# Side-chain swaps in an antibody Fv against ribosome-binding factor A

The target is ribosome-binding factor A from Bacteroidota.

Target sequence: METKRQQKVARLLQKELAEIFQNETHLTSNQDLITVTQVNISKDLSVVRVFLSIFSTKDKMLTLNLINDKKKEIRFKLGQRIKNQLRAVPELIFYLDDTLDHLENIDNLLKK

Starting Fv, with VH and VL each numbered sequentially: VH: EVQLVQSGAEVKKPGSSVKVSCKASGGIFRNYADSWVRQAPGQGLEWMGVIFPNQDHADYAQKFQGRVTITADESTSTAYMELSSLRSEDTAVYYCAREDVLRADWGFDYWGQGTLVTVSS VL: NFMLTQPHSVSESPGKTVTISCTRSSGSIGSGPVQWYQQRPGSAPTTVIYRNNERPSGVPDRFSGSIDSSSNSASLTISGLKTEDEADYYCQSLDTNVFDFVFGGGTKLTVL

A model of the two together, with the target as the first chain:
Amino acid sequence: METKRQQKVARLLQKELAEIFQNETHLTSNQDLITVTQVNISKDLSVVRVFLSIFSTKDKMLTLNLINDKKKEIRFKLGQRIKNQLRAVPELIFYLDDTLDHLENIDNLLKK
Amino acid sequence: EVQLVQSGAEVKKPGSSVKVSCKASGGIFRNYADSWVRQAPGQGLEWMGVIFPNQDHADYAQKFQGRVTITADESTSTAYMELSSLRSEDTAVYYCAREDVLRADWGFDYWGQGTLVTVSS
Amino acid sequence: NFMLTQPHSVSESPGKTVTISCTRSSGSIGSGPVQWYQQRPGSAPTTVIYRNNERPSGVPDRFSGSIDSSSNSASLTISGLKTEDEADYYCQSLDTNVFDFVFGGGTKLTVL
């Protein structure tokens, strides 16, 4: 069970990471849509688990690998945005979350 | 087709460590995540941890935090699980189990044959 | 921290239909995909259902999966039961709060 502090920090990080992905299109292909669907932060605030939904015209795995290759840059940008709210920037771990794709596929099947 | 072949059965004394290997064939190694799941005699399945080679990162179940280390060697397509400070209740079959990261269903598509580790005094 | 609860055992006659439940203790069953594994004695588990209701290649269409939000549960349904279906069955889902692959306790299916 997450504490209230963990929940507040998770919401902050989800917002800031979503803005980073939205504003920093060079992190992936221009045509990729990256959605931060959930974040989970450790009790000591040292690690944040970031769940991503990726809509790509090319290759989701390529996009995920590009994000992972740029993890240090993303973490640096996050640190710039949260420096007044957290003493230390958590390590970032990225996970693929297919929930939005799955829901859209089911919705499309029901509409036909 | 992905196949997972594990190292052979082991008999260990309490207080020692065991390291089990899981060699994968088929597929691109970094596109998968490899978990370790154990099953004590007559018991259910218990997840221990996972390695994500594309992130050089492992996650561990809280119960095993501090006793388990999971690693991978991409050059040999092999994942390893090391469990330290062994106790008799660690006697179990240890499975490696692989998920396709792209599918993102958090399920195990491929399983190794299992490795029996017996911890006896 | 959620648990997945399954009945310890179920039994039914050949040709009949059985349903195995998997109830989530906290949070929504729909927040992550549910898998079902079949395990015969002495063998590794094999997937019979993934992503709530999908069948891997080679799994007969008499195996089906479903989600029920009102009871907060997943179900594995096996129709046209055969003696070869006698096995242990496990549900599994991801707990994103503590990042744990949670298995149900398992259900022994006996075909009488």
């Amino acid at each position: 069970m997450e504490t209230k502090r963990q929940q507040k920090v998770a919401r902050l990080l989800q917002k800031e990471l979503a803005e980073i992905f939205q504003n920093e299109t060079h992190l992936t292909s221009n045509q990729d849509l990256i959605t931060v669907t959930q974040v989970n932060i450790s009790k000591d605030l040292s690690v944040v688990r970031v769940f991503l939904s990726i809509f790509s015209t090319k290759d989701k795995m390529l996009t995920l690998n590009l994000i992972n290759d740029k993890k240090k840059e993303i973490r640096f940008k996050l640190g710039q945005r949260i420096k007044n709210q957290l003493r230390a920037v958590p390590e970032l771990i990225f996970y693929l979350d297919d929930t939005l794709d799955h829901l859209e596929n089911i919705d499309n099947l029901l509409k036909k | 087709e992905v196949q997972l072949v594990q190292s052979g059965a082991e008999v260990k004394k309490p207080g020692s460590s065991v390291k089990v290997s899981c060699k994968a064939s088929g597929g691109i190694f970094r596109n998968y995540a490899d978990s370790w799941v154990r099953q004590a005699p007559g018991q259910g399945l218990e997840w221990m941890g996972v390695i994500f080679p594309n992130q050089d990162h492992a996650d561990y179940a809280q119960k095993f935090q501090g006793r388990v280390t999971i690693t991978a060697d991409e050059s040999t397509s092999t994942a390893y699980m090391e469990l330290s400070s062994l106790r008799s209740e660690d006697t179990a079959v240890y499975y490696c189990a692989r998920e396709d990261v792209l599918r993102a269903d958090w399920g195990f598509d491929y399983w190794g044959q299992g490795t029996l580790v017996t911890v006896s005094s | 921290n959620f648990m997945l609860t399954q009945p310890h055992s179920v039994s039914e006659s050949p040709g009949k239909t059985v349903t195995i439940s998997c109830t989530r203790s906290s949070g929504s069953i729909g927040s992550g995909p549910v898998q079902w594994y079949q395990q015969r004695p002495g063998s590794a588990p094999t997937t019979v259902i993934y992503r709530n209701n999908e069948r891997p290649s080679g799994v007969p269409d008499r195996f089906s999966g479903s989600i029920d939000s009102s009871s907060n549960s997943a179900s594995l349904t096996i129709s046209g039961l055969k003696t070869e279906d006698e096995a242990d069955y496990y549900c599994q889902s991801l707990d994103t709060n503590v990042f744990d692959f949670v298995f149900g306790g398992g259900t022994k299916l006996t075909v009488l």

Every structure and effect described here comes from a computed prediction of the interface, not from a measurement.

## 1. VL R51Q + VL F99V

The binder receives VL R51Q + VL F99V, and the predicted outcome is a large decline in binding. In the parent, the best design so far, VL R51 forms a salt bridge with target D98 and rests against target H102, while VL F99 lies against target R49, F51 and Y95.

Glutamine removes the charge, and valine replaces a broad ring with a short branch. The variant cannot be placed reliably on the target, and either loss could be responsible. The starting design remains the parent.

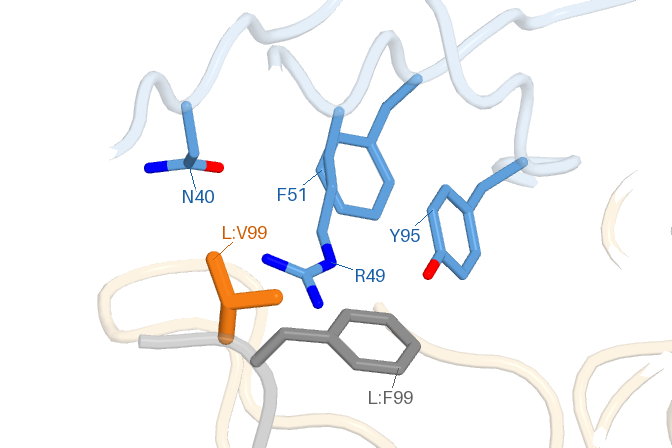
VL F99V beside target N40, R49, F51 and Y95, with the old side chain gray, the new one orange and target residues blue. In every panel, a dashed line is a polar contact in that particular model; the text counts only contacts that most of the models share.

## 2. VL R51N

Variant VL R51N is predicted to lower affinity sharply. Asparagine is shorter than arginine and neutral, so it cannot keep the salt bridge to target D98, and again no dependable complex emerges. Changing this position alone is enough for a large loss, which suggests that it needs arginine's charge, reach or both. The swap is dropped.

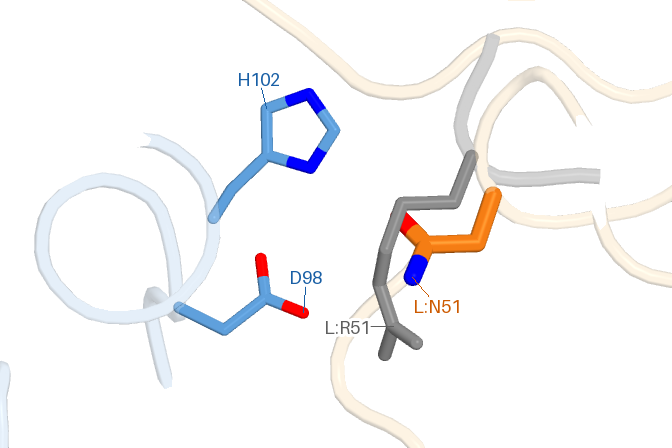
VL R51N with target D98 and H102.

## 3. VH N54Y

Given VH N54Y, the binder is expected to bind far better. The asparagine only grazes target L64, N65 and N68. Tyrosine settles against M61 and L64 on a target helix and hydrogen-bonds to the backbone of target F94, while its own backbone bonds to target N68.

A large ring with a polar tip probably suits this spot because it can cover nonpolar side chains and still form a hydrogen bond. Although VH N31 loses its contact with target M61, this variant becomes the parent.

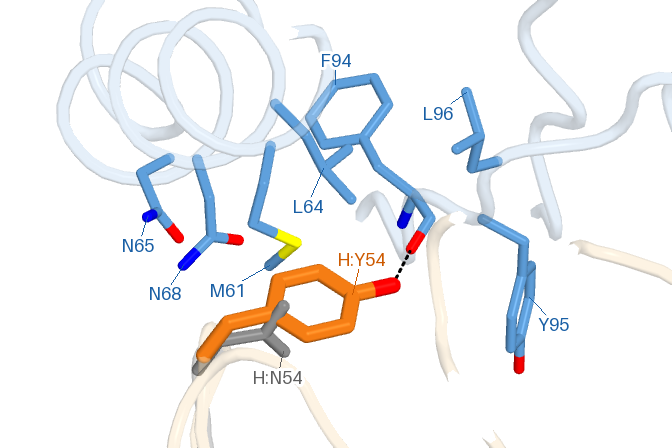
VH N54Y among target M61, L64, N65, N68 and F94.

## 4. VH F52L + VH D59G

With VH F52L + VH D59G, the complex is predicted to form much less readily. Both parent residues engage target Y95, VH F52 by packing and VH D59 by a hydrogen bond. VH D59 also pairs its charge with target R49.

Leucine lacks the flat aromatic face, and glycine has no side chain to replace the carboxylate. The modelled placement is uncertain, and the cost cannot be divided between the swaps. Neither is kept.

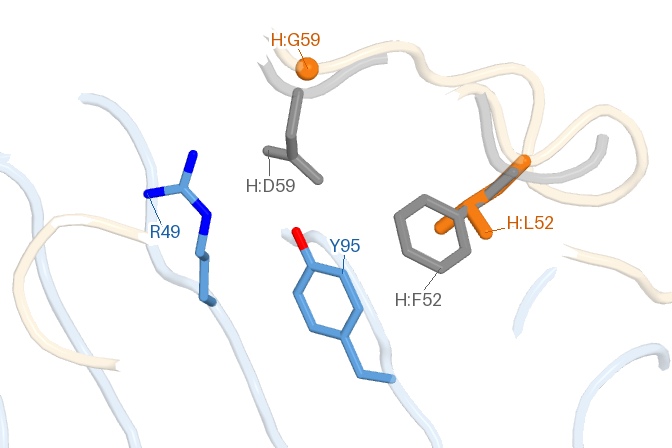
VH F52L + VH D59G laid onto the parent's pose, near target R49 and Y95.

## 5. VH Y54R

When VH Y54R is applied, the modelled hold on the target weakens greatly. The swap removes the ring that covers target M61 and L64, and no trustworthy arrangement shows what arginine does instead. Size alone seems insufficient here: a flexible, charged side chain is probably a poor match for this nonpolar patch. The parent keeps its tyrosine.

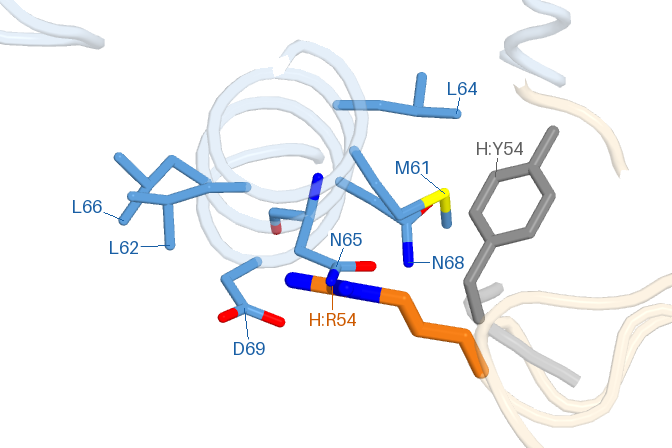
VH Y54R laid onto the parent's pose, near target M61, L64, N65, N68 and D69.

## 6. VL S31R

Compared with the parent, VL S31R is computed to bind about equally well. The serine has no lasting contact with the target, and arginine only brushes target L100 and L103. This position appears to lie at the rim, where a longer side chain fits but adds little. The parent is unchanged.

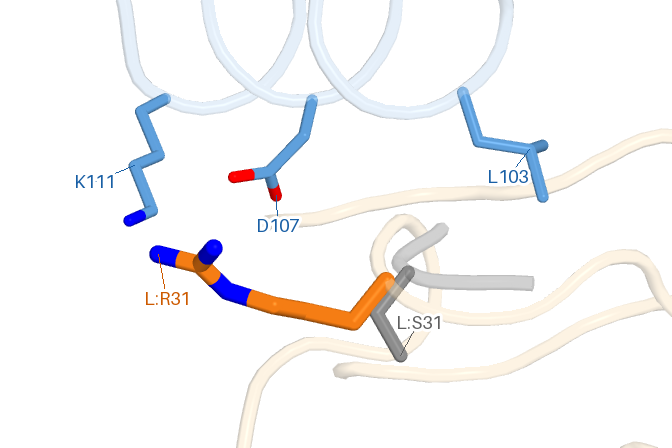
VL S31R with target L103, D107 and K111.

## 7. VH R30K

The swap VH R30K brings a predicted decline in binding. In the parent, the arginine hydrogen-bonds to target N65, whereas lysine merely skims target M61. VH Y54 also loses its hydrogen bonds to target N68 and F94.

Since the charge is conserved, the difference probably lies in arginine's longer reach and forked hydrogen-bonding group, which may also help seat the neighboring loop. Arginine stays.

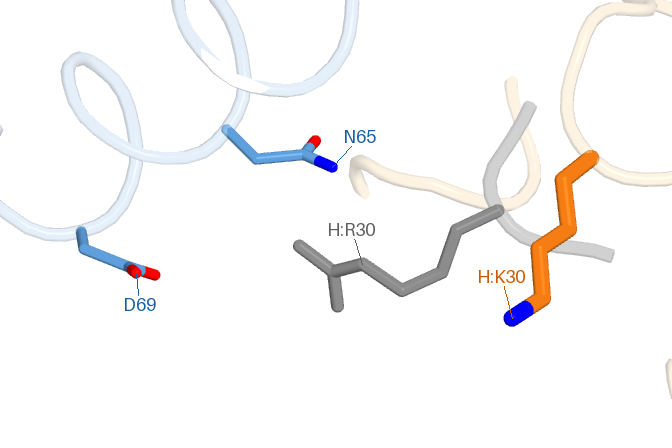
VH R30K with target N65 and D69.

## 8. VH A104K

Variant VH A104K is modelled as affinity-lowering. Alanine and lysine both sit against target L96, so the extra length and charge gain no new partner, despite the nearby target D97 and D98. Elsewhere, VH Q55 loses its hydrogen bond to target K71. The local contacts do not explain the decline, though a small disturbance of the fit is possible. The swap is not carried forward.

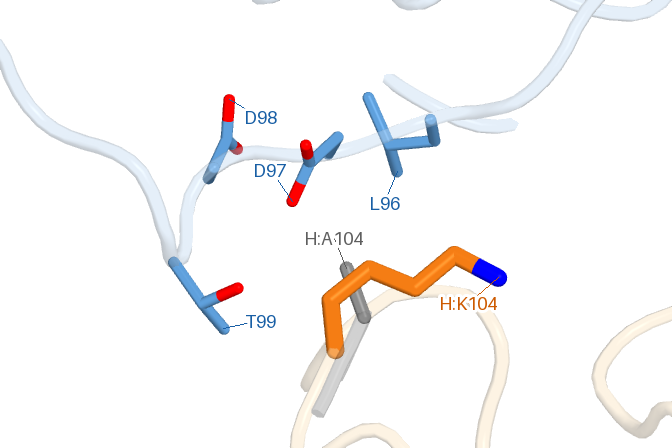
VH A104K beside target L96, D97, D98 and T99.

## 9. VL G30S + VL P33N

If the binder is given VL G30S + VL P33N, it is expected to bind better. VL position 30 makes no steady contact as either glycine or serine. VL P33 scarcely reaches target T99, whereas the new asparagine hydrogen-bonds to D98 in the same target loop.

Offering a donor to that carboxylate is a plausible source of the gain, but the swaps are not tested separately. The variant becomes the parent, even though the backbone bond from VH Y54 to target N68 and the packing of VH V101 on target M61 are lost.

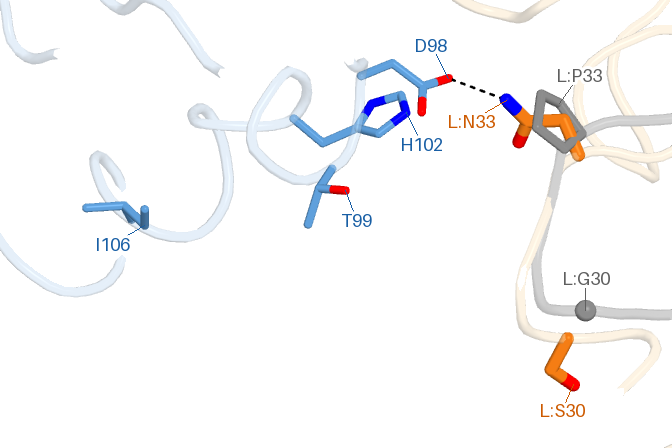
VL G30S + VL P33N with target D98, T99, H102 and I106.

## 10. VH Y54M + VH Q55F

After VH Y54M + VH Q55F, the complex is predicted to form less readily. In the parent, VH Y54 lies against target M61, L64 and N68, VH Q55 hydrogen-bonds to target K71, and both bond to the backbone of target F94.

In the variant, methionine finds no stable partner, and phenylalanine leans on target E91 and I93. The binder shifts: VH F52 moves from target Y95 to I93, and VH E99 replaces VH D59 in bonding to target Y95. The new contacts apparently do not repay the old ones, and the parent stands.

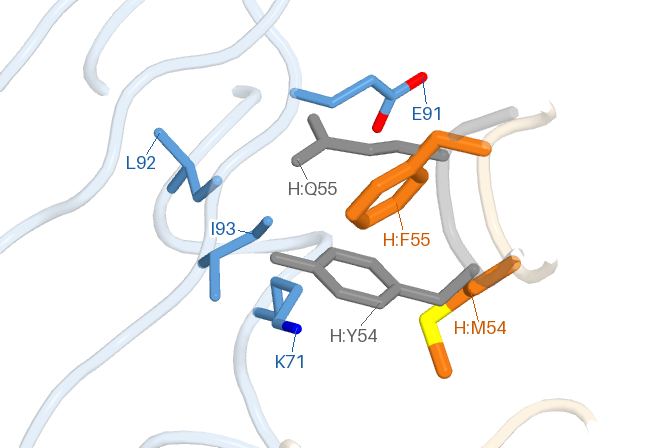
VH Y54M + VH Q55F, with the parent laid onto the new pose, near target K71, E91, L92 and I93.

## 11. VH V101L + VH L102N + VL S30G

When VH V101L + VH L102N + VL S30G is applied, predicted binding strengthens. The longer leucine at VH 101 rests on target M61, which valine hardly reaches. VH L102 offers only packing against target K60 and M61. Asparagine there still touches M61 and adds hydrogen bonds to target D59 and the backbone of target K60 and M61. VL 30 returns to glycine, still without a steady contact.

Elsewhere, VH Y54 regains its backbone bond to target N68 and VH W106 bonds to the backbone of target L96, while VL N97 loses its bond to target N40. An amide may suit the start of this target helix, where backbone groups need partners, but the gain belongs to the swaps together. All three enter the parent.

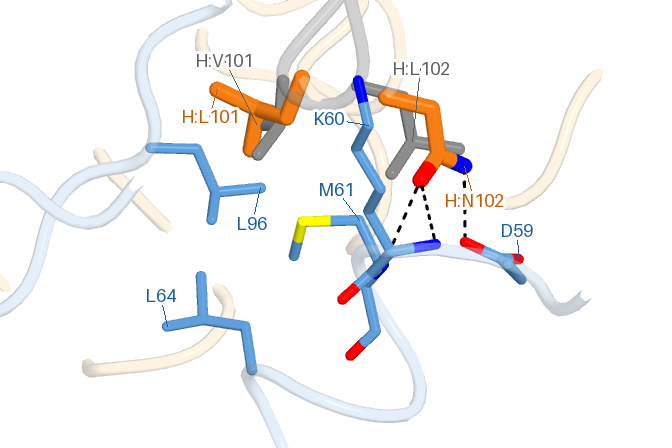
VH V101L + VH L102N with target D59, K60, M61, L64 and L96.

## 12. VH Q55N + VH N102M

Against the parent, VH Q55N + VH N102M is computed to bind far worse. Asparagine at VH 55, one carbon shorter than glutamine, loses the bond to the backbone of target F94 and only grazes target I93. Methionine at VH 102 touches target M61 and N65 but gives up the hydrogen bonds at the helix start.

Other losses include the salt bridge from VL R51 to target D101. Both swaps remove polar contacts, so either could drive the decline. Neither is retained.

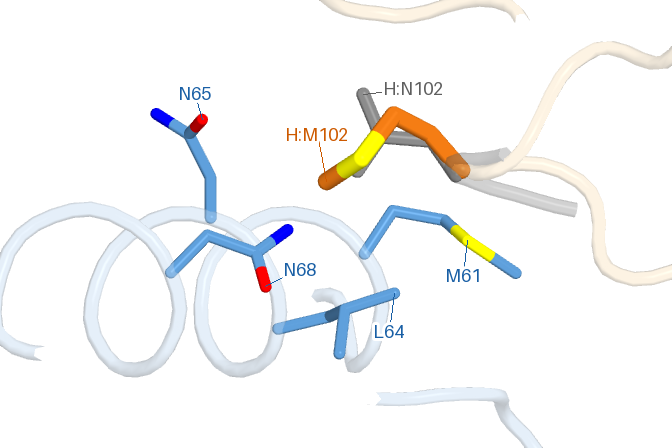
VH N102M, with the parent laid onto the new pose, near target M61, L64, N65 and N68.

## 13. VH N102S

The binder receives VH N102S, and the predicted result is a steep decline. Serine still touches target M61 but makes none of asparagine's hydrogen bonds. VH Y54 also loses contact with target M61, VH A104 its backbone bond to target D98, and VL R51 its salt bridge to target D101.

This single swap suggests that polarity alone is not enough, and that the length and shape of the amide matter. The parent keeps VH N102.

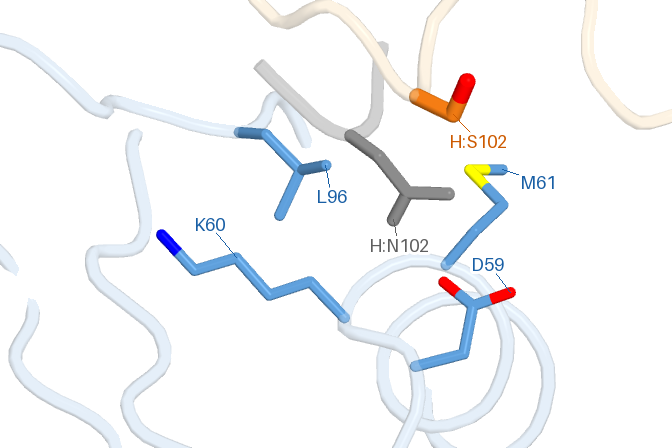
VH N102S with target D59, K60, M61 and L96.

## 14. VH Y54L + VH A104Y

Variant VH Y54L + VH A104Y is predicted to be strongly affinity-lowering. Leucine at VH 54 keeps none of tyrosine's contacts. In the parent, VH A104 nestles against target L96 and D97, close enough for a backbone-to-backbone bond with target D98. Tyrosine there touches target M61, L96 and D98 but lacks that bond.

The binder shifts, and VH F52 again trades target Y95 for I93. A lost anchor, added bulk or both may be responsible. The variant is set aside.

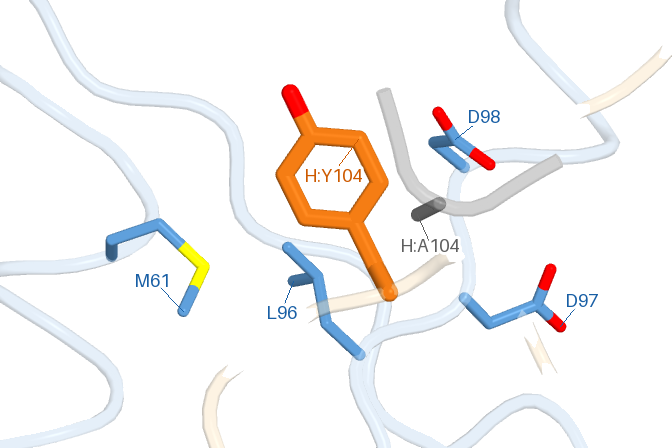
VH A104Y with target M61, L96, D97 and D98.

## What the target wants from a binder

The best design is variant 11, predicted to bind far better than the start. It carries VH N54Y + VH V101L + VH L102N + VL P33N.

Final Fv: VH: EVQLVQSGAEVKKPGSSVKVSCKASGGIFRNYADSWVRQAPGQGLEWMGVIFPYQDHADYAQKFQGRVTITADESTSTAYMELSSLRSEDTAVYYCAREDLNRADWGFDYWGQGTLVTVSS VL: NFMLTQPHSVSESPGKTVTISCTRSSGSIGSGNVQWYQQRPGSAPTTVIYRNNERPSGVPDRFSGSIDSSSNSASLTISGLKTEDEADYYCQSLDTNVFDFVFGGGTKLTVL

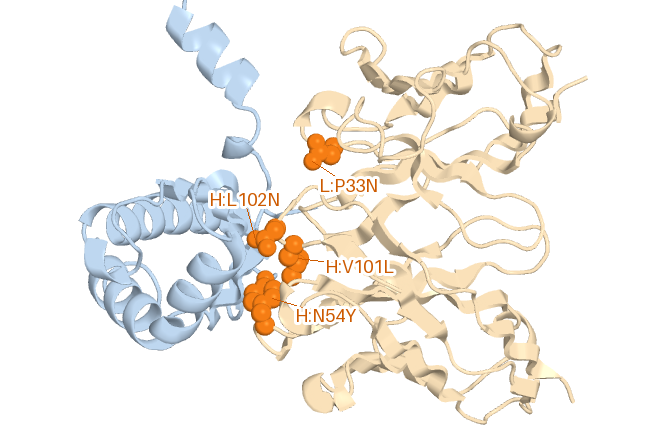
The final complex, with the target pale blue, the binder pale orange and side chains that differ from the start as orange spheres.

At the target helix bearing M61 and L64, the predictions favor tyrosine at VH 54 and asparagine at VH 102, each combining packing with hydrogen bonds to the target backbone. At the acidic target residues D98 and D101, they favor arginine at VL 51. Single swaps support all three choices, as well as arginine over lysine at VH 30 and a small alanine over lysine at VH 104.

Other preferences rest on combined swaps and are less certain. Along the target's strands, the favored design places aromatic VH F52 and VL F99 against target Y95, acidic VH D59 opposite target R49, and VH Q55 within reach of the target F94 backbone. VH L101 adds nonpolar contact with target M61, and VL N33 supplies a donor for target D98.

The predictions disfavor removing the ring at VH 54, the charge at VL 51 or the amide at VH 102, and enlarging VH 104. Even swaps that conserve charge or polarity can lower predicted affinity when a hydrogen bond is lost.